# Designing a nanobody against a ribbon-helix-helix protein

The target was a ribbon-helix-helix domain-containing protein from Alphaproteobacteria.

Target sequence: MTDGVRKRSITLDGHRTSISLEEPFWEALKDLARERGVSLHALVQAIDHGRDDPDVNLSGALRVHVLRALQTKLRSFEDHSR

Starting nanobody, numbered sequentially along the chain: QLQLVESGGGLVQPGGSLRLSCAASGFTIRDFVTAWVRQPHGKGLEYIATIFSSTGVTWYSDSVKGRFTISRDNAKNTLYLQMNSLKPEDTAMYYCARLTFLSDRPTIQYKGQGTQVTVSS

Folding the sequences together gives this model.
């Protein structure tokens, strides 16, 4: 089974934007949105608005967000398991 | 109705092995963070192994790392815990749990009734 890149269109602030992500990242974003009680669109929009570096494209920012969210959760088990 | 049903517990000698199973119904196990937690008699719950939803990343507590392996079969909607090199300290009720994260802290949403594991000579 391949985890190929999937291209999607999303409207952000009135503009159609294209996002190219590997399926595991897209699924992880859906998981995060579900967990946080927000729509996937709202999550993507929040990440788009919060970008610090204009040279990082949206797809890259989404991948980094997924990675950081996972790192935070892993650290939380290390603290909680004590 | 959501259910988590653990099985596979029992009495085993130190150094032995057991495999626990957790049949999930009412939700798709791959979509949620799931975990094994244990409770030694008279003590609190301890998170011991976690498998993250779509990523499948795992976490283990220091107490079981290297000895226990969490896995899942998404087609059977079942979570597993392979326990090797069992010690008397592993004696506890073992629960399968679905987790969420509130303010970046793990929270048990659902837990089964548990299966007893007893490690004794």
């Amino acid at each position: 089974m391949t985890d190929g890149v999937r291209k999607r269109s999303i409207t952000l602030d009135g503009h159609r934007t294209s996002i190219s992500l590997e399926e595991p990242f897209w699924e992880a974003l859906k998981d995060l949105a579900r967990e946080r009680g927000v729509s996937l669109h709202a999550l993507v929009q929040a990440i788009d608005h919060g970008r610090d570096d204009p040279d990082v494209n949206l797809s890259g920012a989404l991948r980094v967000h997924v990675l950081r969210a996972l790192q935070t959760k892993l650290r939380s088990f290390e603290d909680h398991s004590r | 109705q959501l259910q988590l049903v653990e099985s596979g517990g029992g009495l085993v000698q130190p150094g032995g092995s057991l495999r626990l199973s957790c049949a999930a119904s009412g939700f798709t196990i791959r979509d949620f963070v799931t975990a094994w937690v244990r409770q030694p008699h008279g003590k609190g719950l301890e998170y011991i192994a976690t498998i993250f939803s779509s990523t499948g990343v795992t976490w283990y507590s220091d107490s079981v790392k290297g000895r226990f392996t969490i896995s899942r079969d998404n087609a059977k909607n079942t979570l597993y815990l392979q326990m090797n090199s069992l010690k008397p300290e592993d004696t506890a009720m073992y629960y399968c749990a679905r987790l969420t994260f509130l303010s970046d802290r793990p929270t048990i949403q659902y837990k089964g009734q548990g299966t007893q594991v007893t490690v004794s000579s």

All structures and effects on binding were computed predictions, plausible but not measured.

## 1. Position 52

The first mutation was phenylalanine 52 to leucine, replacing a binder ring that lay against target Leu70, Lys73, Leu74 and Phe77. Its predicted effect was to strengthen binding. Leu52 touched only target Leu70, so a smaller side chain may have fitted this helix more comfortably. This variant became the template, the best design so far and the basis for further mutations.

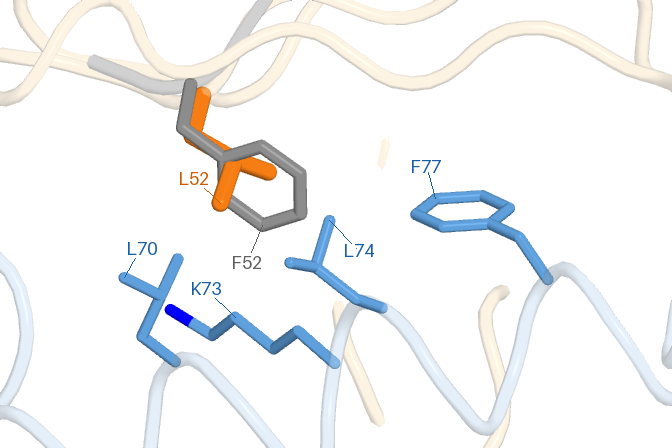
Phenylalanine 52 (gray) to leucine (orange), with target Leu70, Lys73, Leu74 and Phe77 (blue). Here and below, any dashes link polar atoms that lie close in one sampled model; only those that persist from model to model count as bonds in the text.

## 2. Position 100

Threonine 100 to aspartate changed a residue that grazed target Glu35. The model suggested lower affinity, so the template stood. Asp100 found no lasting partner, and binder Phe32 and Phe101 lost target Arg34 and Glu35, respectively. Repulsion between neighboring carboxylates may have contributed.

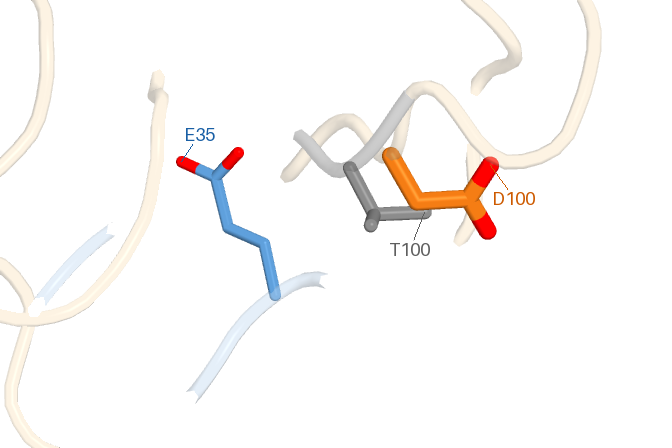
Threonine 100 to aspartate, with target Glu35.

## 3. Positions 57, 59, 99 and 106

This variant combined valine 57 to methionine, tryptophan 59 to valine, leucine 99 to serine and proline 106 to aspartate. Val57 had touched target Leu70 and Leu74, and the others all met target Phe77. Predicted binding was greatly reduced. No reliable complex emerged, perhaps because Phe77 lost much of its nonpolar cover.

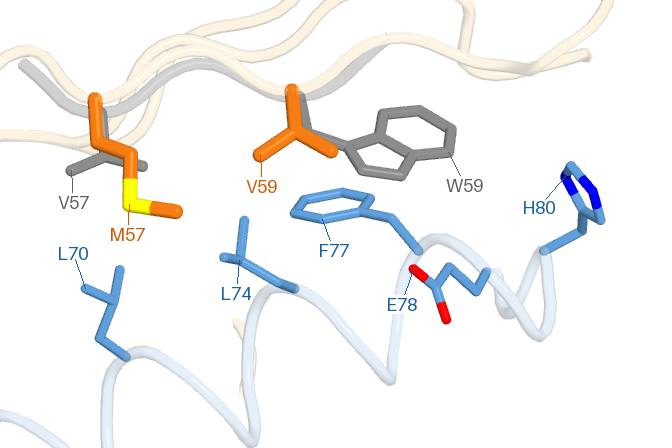
Tryptophan 59 to valine and valine 57 to methionine, overlaid on the template's pose near target Leu70, Leu74 and Phe77.

## 4. Positions 32 and 105

Phenylalanine 32 to tyrosine came with arginine 105 to lysine. Phe32 had rested on target Arg34, while Arg105 had no regular partner. When both entered the template, modelled binding improved, and both were kept. Tyr32 still met Arg34 and Lys105 remained free, so the contacts did not explain the gain.

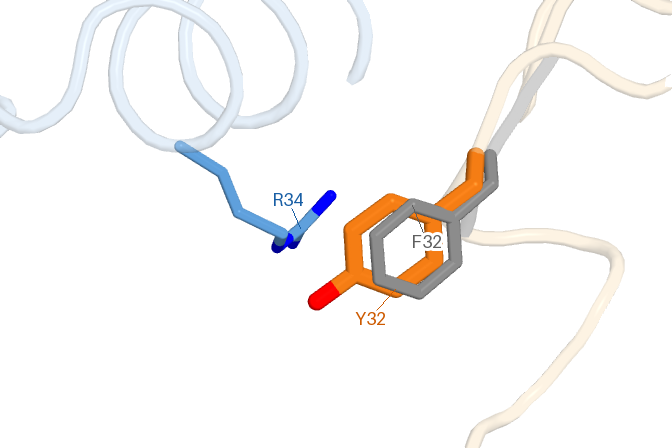
Phenylalanine 32 to tyrosine, with target Arg34.

## 5. Position 106

Proline 106 to valine replaced a ring nestled against target Ser76, Phe77 and His80. Its predicted effect was to weaken binding sharply. Val106 gained a backbone hydrogen bond to Ser76, but binder Tyr47 and Val57 lost target Phe77 and Leu74, respectively. Proline's rigidity may have kept the wider interface aligned.

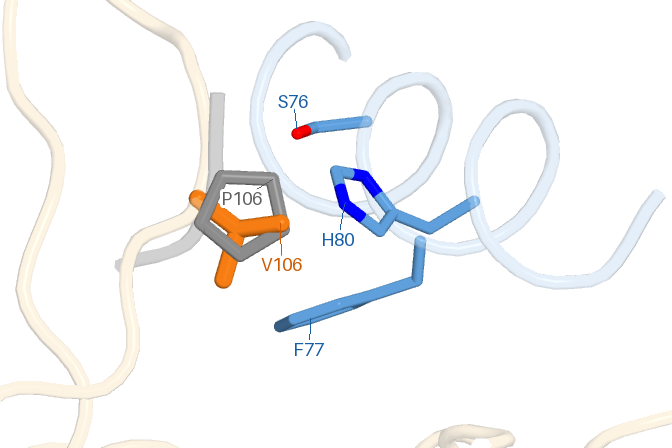
Proline 106 to valine, with target Ser76, Phe77 and His80.

## 6. Positions 53, 54, 59 and 106

The mutations were serine 53 to lysine, serine 54 to arginine, tryptophan 59 to lysine and proline 106 to isoleucine. Both serines had hydrogen-bonded to target Asp31, and Trp59 and Pro106 had touched target Phe77. The model suggested far lower affinity and could not place the binder confidently. Any attraction to the target's acidic residues apparently failed to offset the disrupted fit.

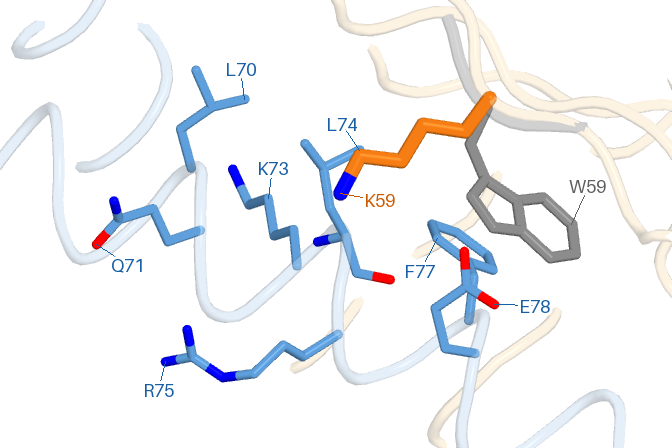
Tryptophan 59 to lysine, overlaid on the template's pose near target Leu74, Phe77 and Glu78.

## 7. Positions 30, 32, 50 and 54

Arginine 30 to tyrosine accompanied tyrosine 32 to threonine, threonine 50 to tryptophan and serine 54 to lysine. Arg30 had formed a salt bridge with target Glu27, and the others had met target Arg34, Phe77 and Asp31, respectively. The variant showed much poorer predicted binding. Its placement was uncertain, possibly reflecting the lost charge pair or crowding near Phe77.

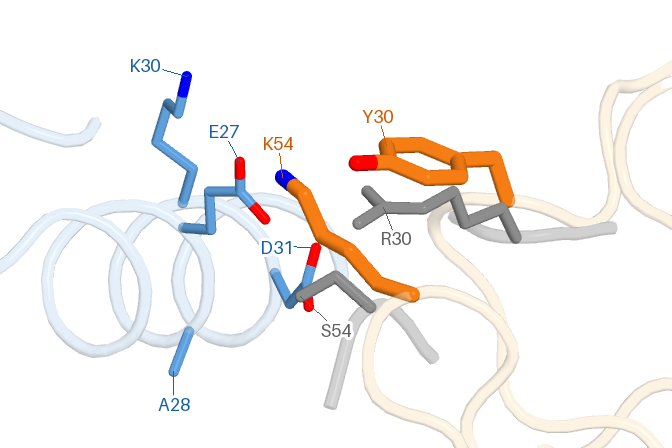
Serine 54 to lysine and arginine 30 to tyrosine, overlaid on the template's pose near target Glu27 and Asp31.

## 8. Position 31

Binder aspartate 31 to leucine changed a residue that leaned on target Arg34 and made a backbone hydrogen bond to it. When it entered the template, predicted binding weakened greatly. No dependable complex appeared, perhaps because this template relied on a negative charge beside the arginine.

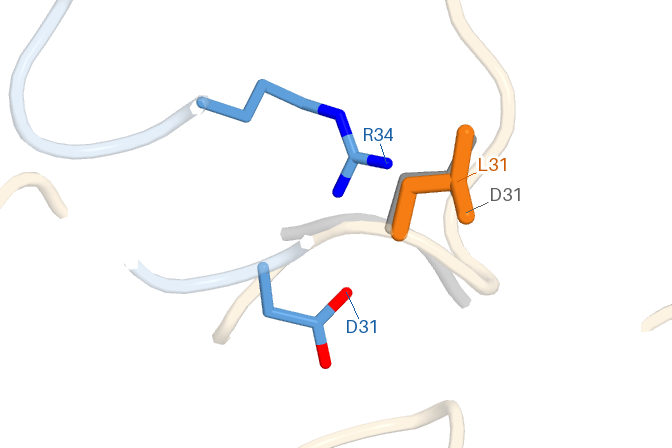
Binder aspartate 31 to leucine, overlaid on the template's pose near target Asp31 and Arg34.

## 9. Positions 32, 53, 54 and 100

Tyrosine 32 to asparagine joined serine 53 to aspartate, serine 54 to aspartate and threonine 100 to leucine. On the target, the tyrosine had met Arg34, the serines Asp31, and the threonine, faintly, Glu35. The computed effect was to weaken binding severely. The binder found no clear position, plausibly because the new carboxylates faced target Asp31.

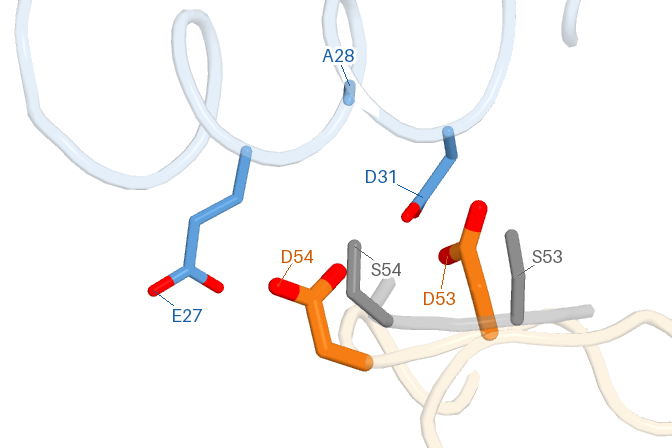
Serines 53 and 54 to aspartate, overlaid on the template's pose near target Glu27, Ala28 and Asp31.

## 10. Positions 31, 52, 104 and 107

This variant carried aspartate 31 to leucine, leucine 52 to phenylalanine, aspartate 104 to asparagine and threonine 107 to glutamine. Binder Asp31 had touched target Arg34, Leu52 target Leu70 and Leu74, and Asp104 target Thr72, while Thr107 was free. The model suggested lower affinity. Leu31 and Asn104 kept those partners and Phe52 regained its broad contacts, but binder Trp59 and Pro106 lost target Glu78 and Ser76, respectively. The restored ring may have shifted the fit.

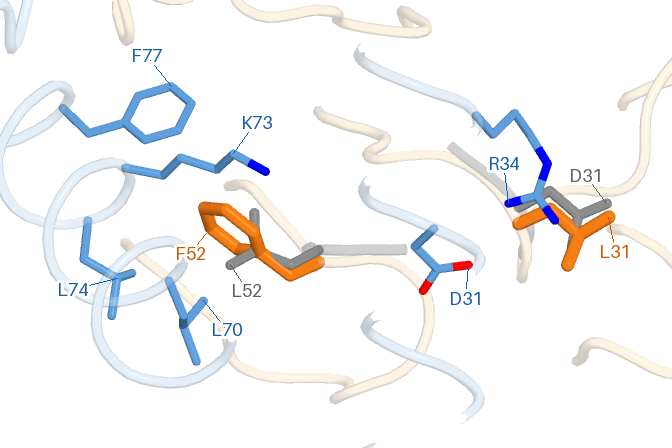
Leucine 52 to phenylalanine and aspartate 31 to leucine, with target Arg34, Leu70, Lys73, Leu74 and Phe77.

## 11. Positions 31 and 99

Aspartate 31 to leucine was paired with leucine 99 to methionine, at sites facing target Arg34 and Phe77, respectively. The variant showed greatly reduced predicted binding. It lacked a convincing pose, as Leu31 alone had, so methionine's role remained unclear.

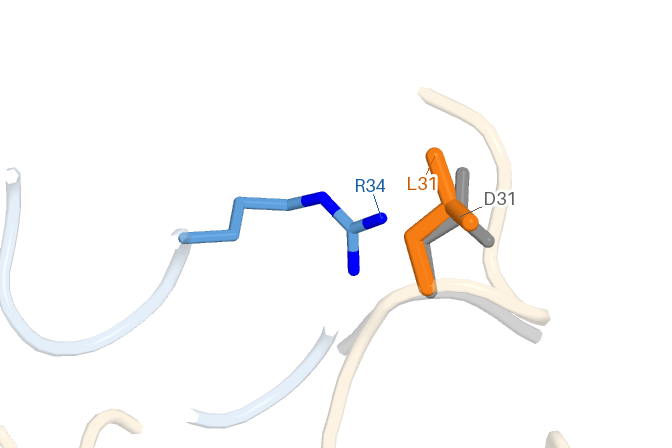
Aspartate 31 to leucine, overlaid on the template's pose near target Arg34.

## 12. Positions 31, 53, 58 and 103

Aspartate 31 to leucine came with serine 53 to glycine, threonine 58 to isoleucine and serine 103 to lysine. Binder Asp31 had met target Arg34, Ser53 had hydrogen-bonded to target Asp31, Thr58 had brushed target Leu74, and Ser103 was free. When these entered the template, predicted binding improved, and all four were carried forward.

Leu31 preserved the packing and backbone hydrogen bond with Arg34, neither of which requires a carboxylate. Gly53 only grazed target Asp31, Ile58 and Lys103 made no lasting contact, and binder Phe101 regained target Glu35. Glycine may have let its loop relax, but no single mutation could be credited. Leu31, unfavorable alone, was evidently tolerated in this company.

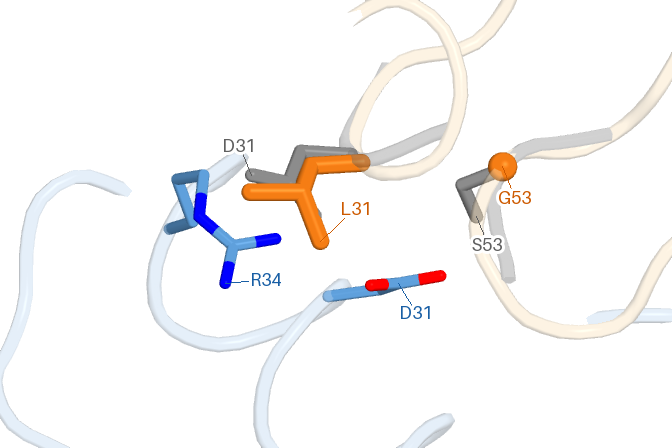
Binder aspartate 31 to leucine and serine 53 to glycine, with target Asp31 and Arg34.

## 13. Position 101

Phenylalanine 101 to arginine replaced a ring lying against target Glu35, Lys73 and Phe77. Its predicted effect was to weaken binding greatly. No reliable complex formed, suggesting that a flexible cation beside Lys73 was a poor substitute for aromatic packing.

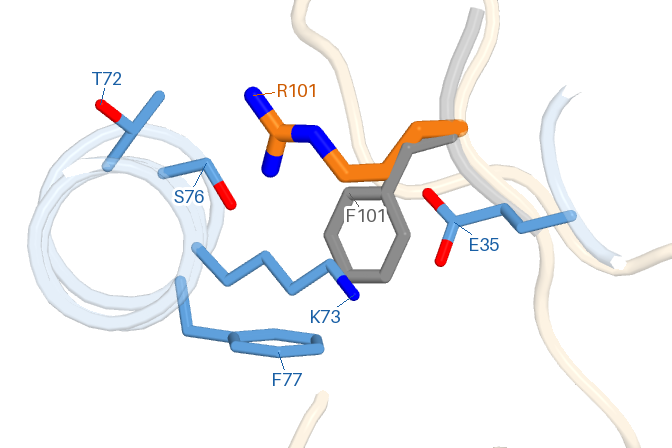
Phenylalanine 101 to arginine, overlaid on the template's pose near target Glu35, Lys73 and Phe77.

## 14. Position 52

Leucine 52 to tyrosine altered a contact with target Leu74. The model suggested far lower affinity and left the pose unresolved. As with phenylalanine, an aromatic ring was probably too bulky here, and burying a hydroxyl could have added a cost.

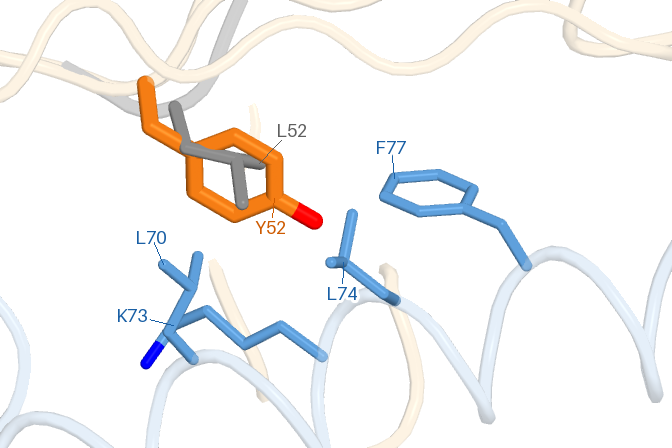
Leucine 52 to tyrosine, with target Leu70, Lys73, Leu74 and Phe77.

## 15. Positions 50, 54, 101 and 106

The mutations were threonine 50 to leucine, serine 54 to asparagine, phenylalanine 101 to lysine and proline 106 to threonine. Ser54 had met target Glu27 and Asp31, and the rest bordered target Phe77. The variant showed far weaker computed binding, with no trustworthy pose. Losing Phe101 or Pro106 might have sufficed, given the earlier single mutations.

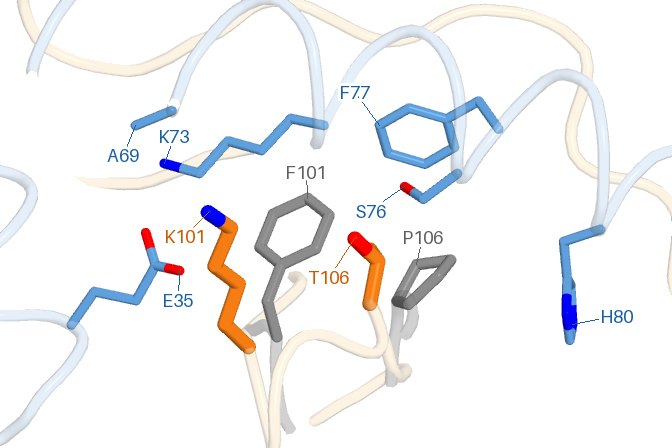
Phenylalanine 101 to lysine and proline 106 to threonine, overlaid on the template's pose near target Lys73, Phe77 and His80.

## 16. Position 100

Threonine 100 to phenylalanine enlarged a residue that skimmed target Glu35. When it entered the template, predicted binding fell steeply. Phe100 made no stable target contact, and the contacts offered no clear explanation.

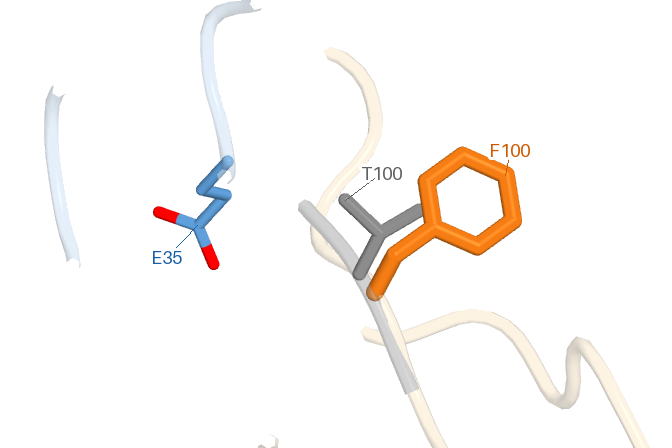
Threonine 100 to phenylalanine, with target Glu35.

## 17. Positions 52, 53, 55 and 101

Leucine 52 to proline accompanied glycine 53 to histidine, threonine 55 to tyrosine and phenylalanine 101 to tryptophan. Their target partners had included Leu74, Asp31 (marginally), Ala28 and Phe77, respectively. The predicted effect was to weaken binding drastically. Placement became uncertain, perhaps because proline distorted the backbone or the larger rings crowded the interface.

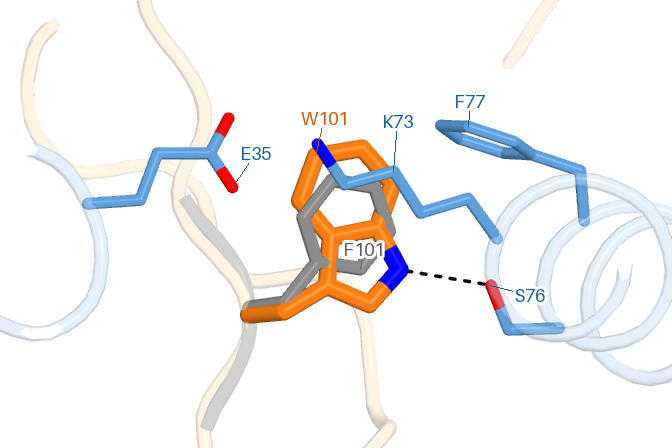
Phenylalanine 101 to tryptophan, with target Glu35, Lys73, Ser76 and Phe77.

## 18. Positions 32, 50, 54 and 99

This variant combined tyrosine 32 to threonine, threonine 50 to isoleucine, serine 54 to leucine and leucine 99 to glutamine. Tyr32 had met target Arg34, Ser54 target Glu27 and Asp31, and the others target Phe77. The model suggested much lower affinity. Ile50 still touched Phe77, but Gln99 scarcely reached it, Thr32 lost Arg34, and Leu54 hydrogen-bonded to Asp31 only through the backbone. These losses probably added up.

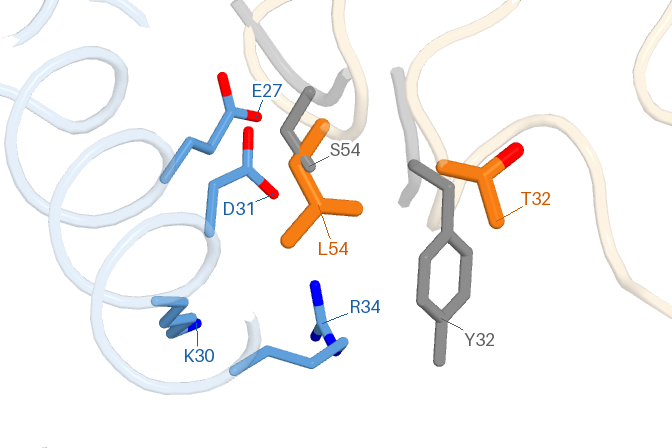
Serine 54 to leucine and tyrosine 32 to threonine, with target Glu27, Lys30, Asp31 and Arg34.

## 19. Positions 30, 59, 104 and 105

Arginine 30 to glycine joined tryptophan 59 to serine, aspartate 104 to histidine and lysine 105 to glutamate. Arg30 had paired with target Glu27, and Trp59 had covered target Leu74, Phe77 and Ser81. Asp104 had touched target Thr72, and Lys105 had grazed target His80. The variant showed greatly reduced predicted binding. Glu105 hydrogen-bonded to His80, but the salt bridge vanished, Ser59 reached only Phe77, and binder Leu99 and Pro106 lost that ring. The new bond apparently could not compensate.

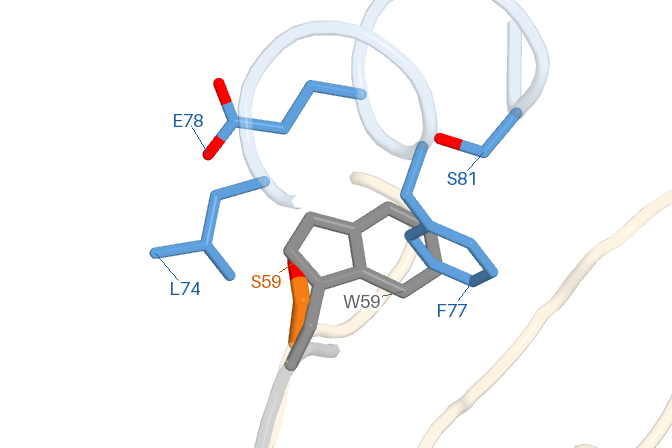
Tryptophan 59 to serine, with target Leu74, Phe77, Glu78 and Ser81.

## What the predictions favored

Variant 12 was the best design, with far better predicted binding than the start. It carried Leu31, Tyr32, Leu52, Gly53, Ile58, Lys103 and Lys105.

Final sequence: QLQLVESGGGLVQPGGSLRLSCAASGFTIRLYVTAWVRQPHGKGLEYIATILGSTGVIWYSDSVKGRFTISRDNAKNTLYLQMNSLKPEDTAMYYCARLTFLKDKPTIQYKGQGTQVTVSS

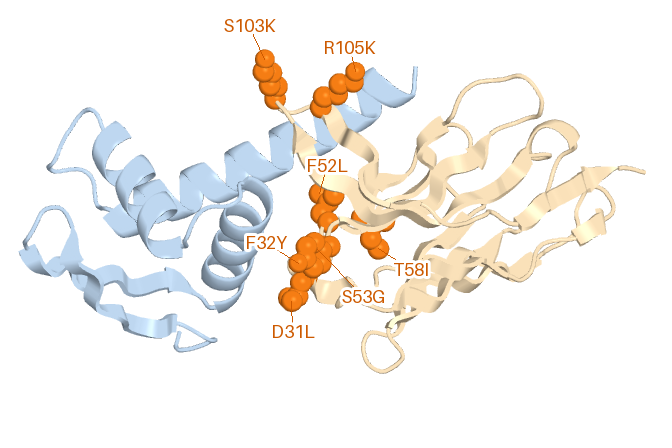
The final complex, with the target pale blue, the binder pale orange and side chains that differ from the start as orange spheres.

The predictions favored largely nonpolar packing around target Phe77, supplied by binder Tyr47, Thr50, Trp59, Leu99, Phe101 and Pro106. Single mutations supported phenylalanine at 101, rigid proline at 106, and leucine over an aromatic ring at 52, beside target Leu74.

Along the more polar target helix, the favored binder paired Arg30 with target Glu27, offered the small hydroxyl of Ser54 to target Asp31, and set an aromatic residue at 32 against target Arg34. These preferences were less certain because they came from combined mutations.

The predictions disfavored charged replacements around target Phe77, acidic residues facing target Asp31, and aspartate or phenylalanine at binder position 100. Leucine at binder position 31 was favored only alongside Gly53, Ile58 and Lys103.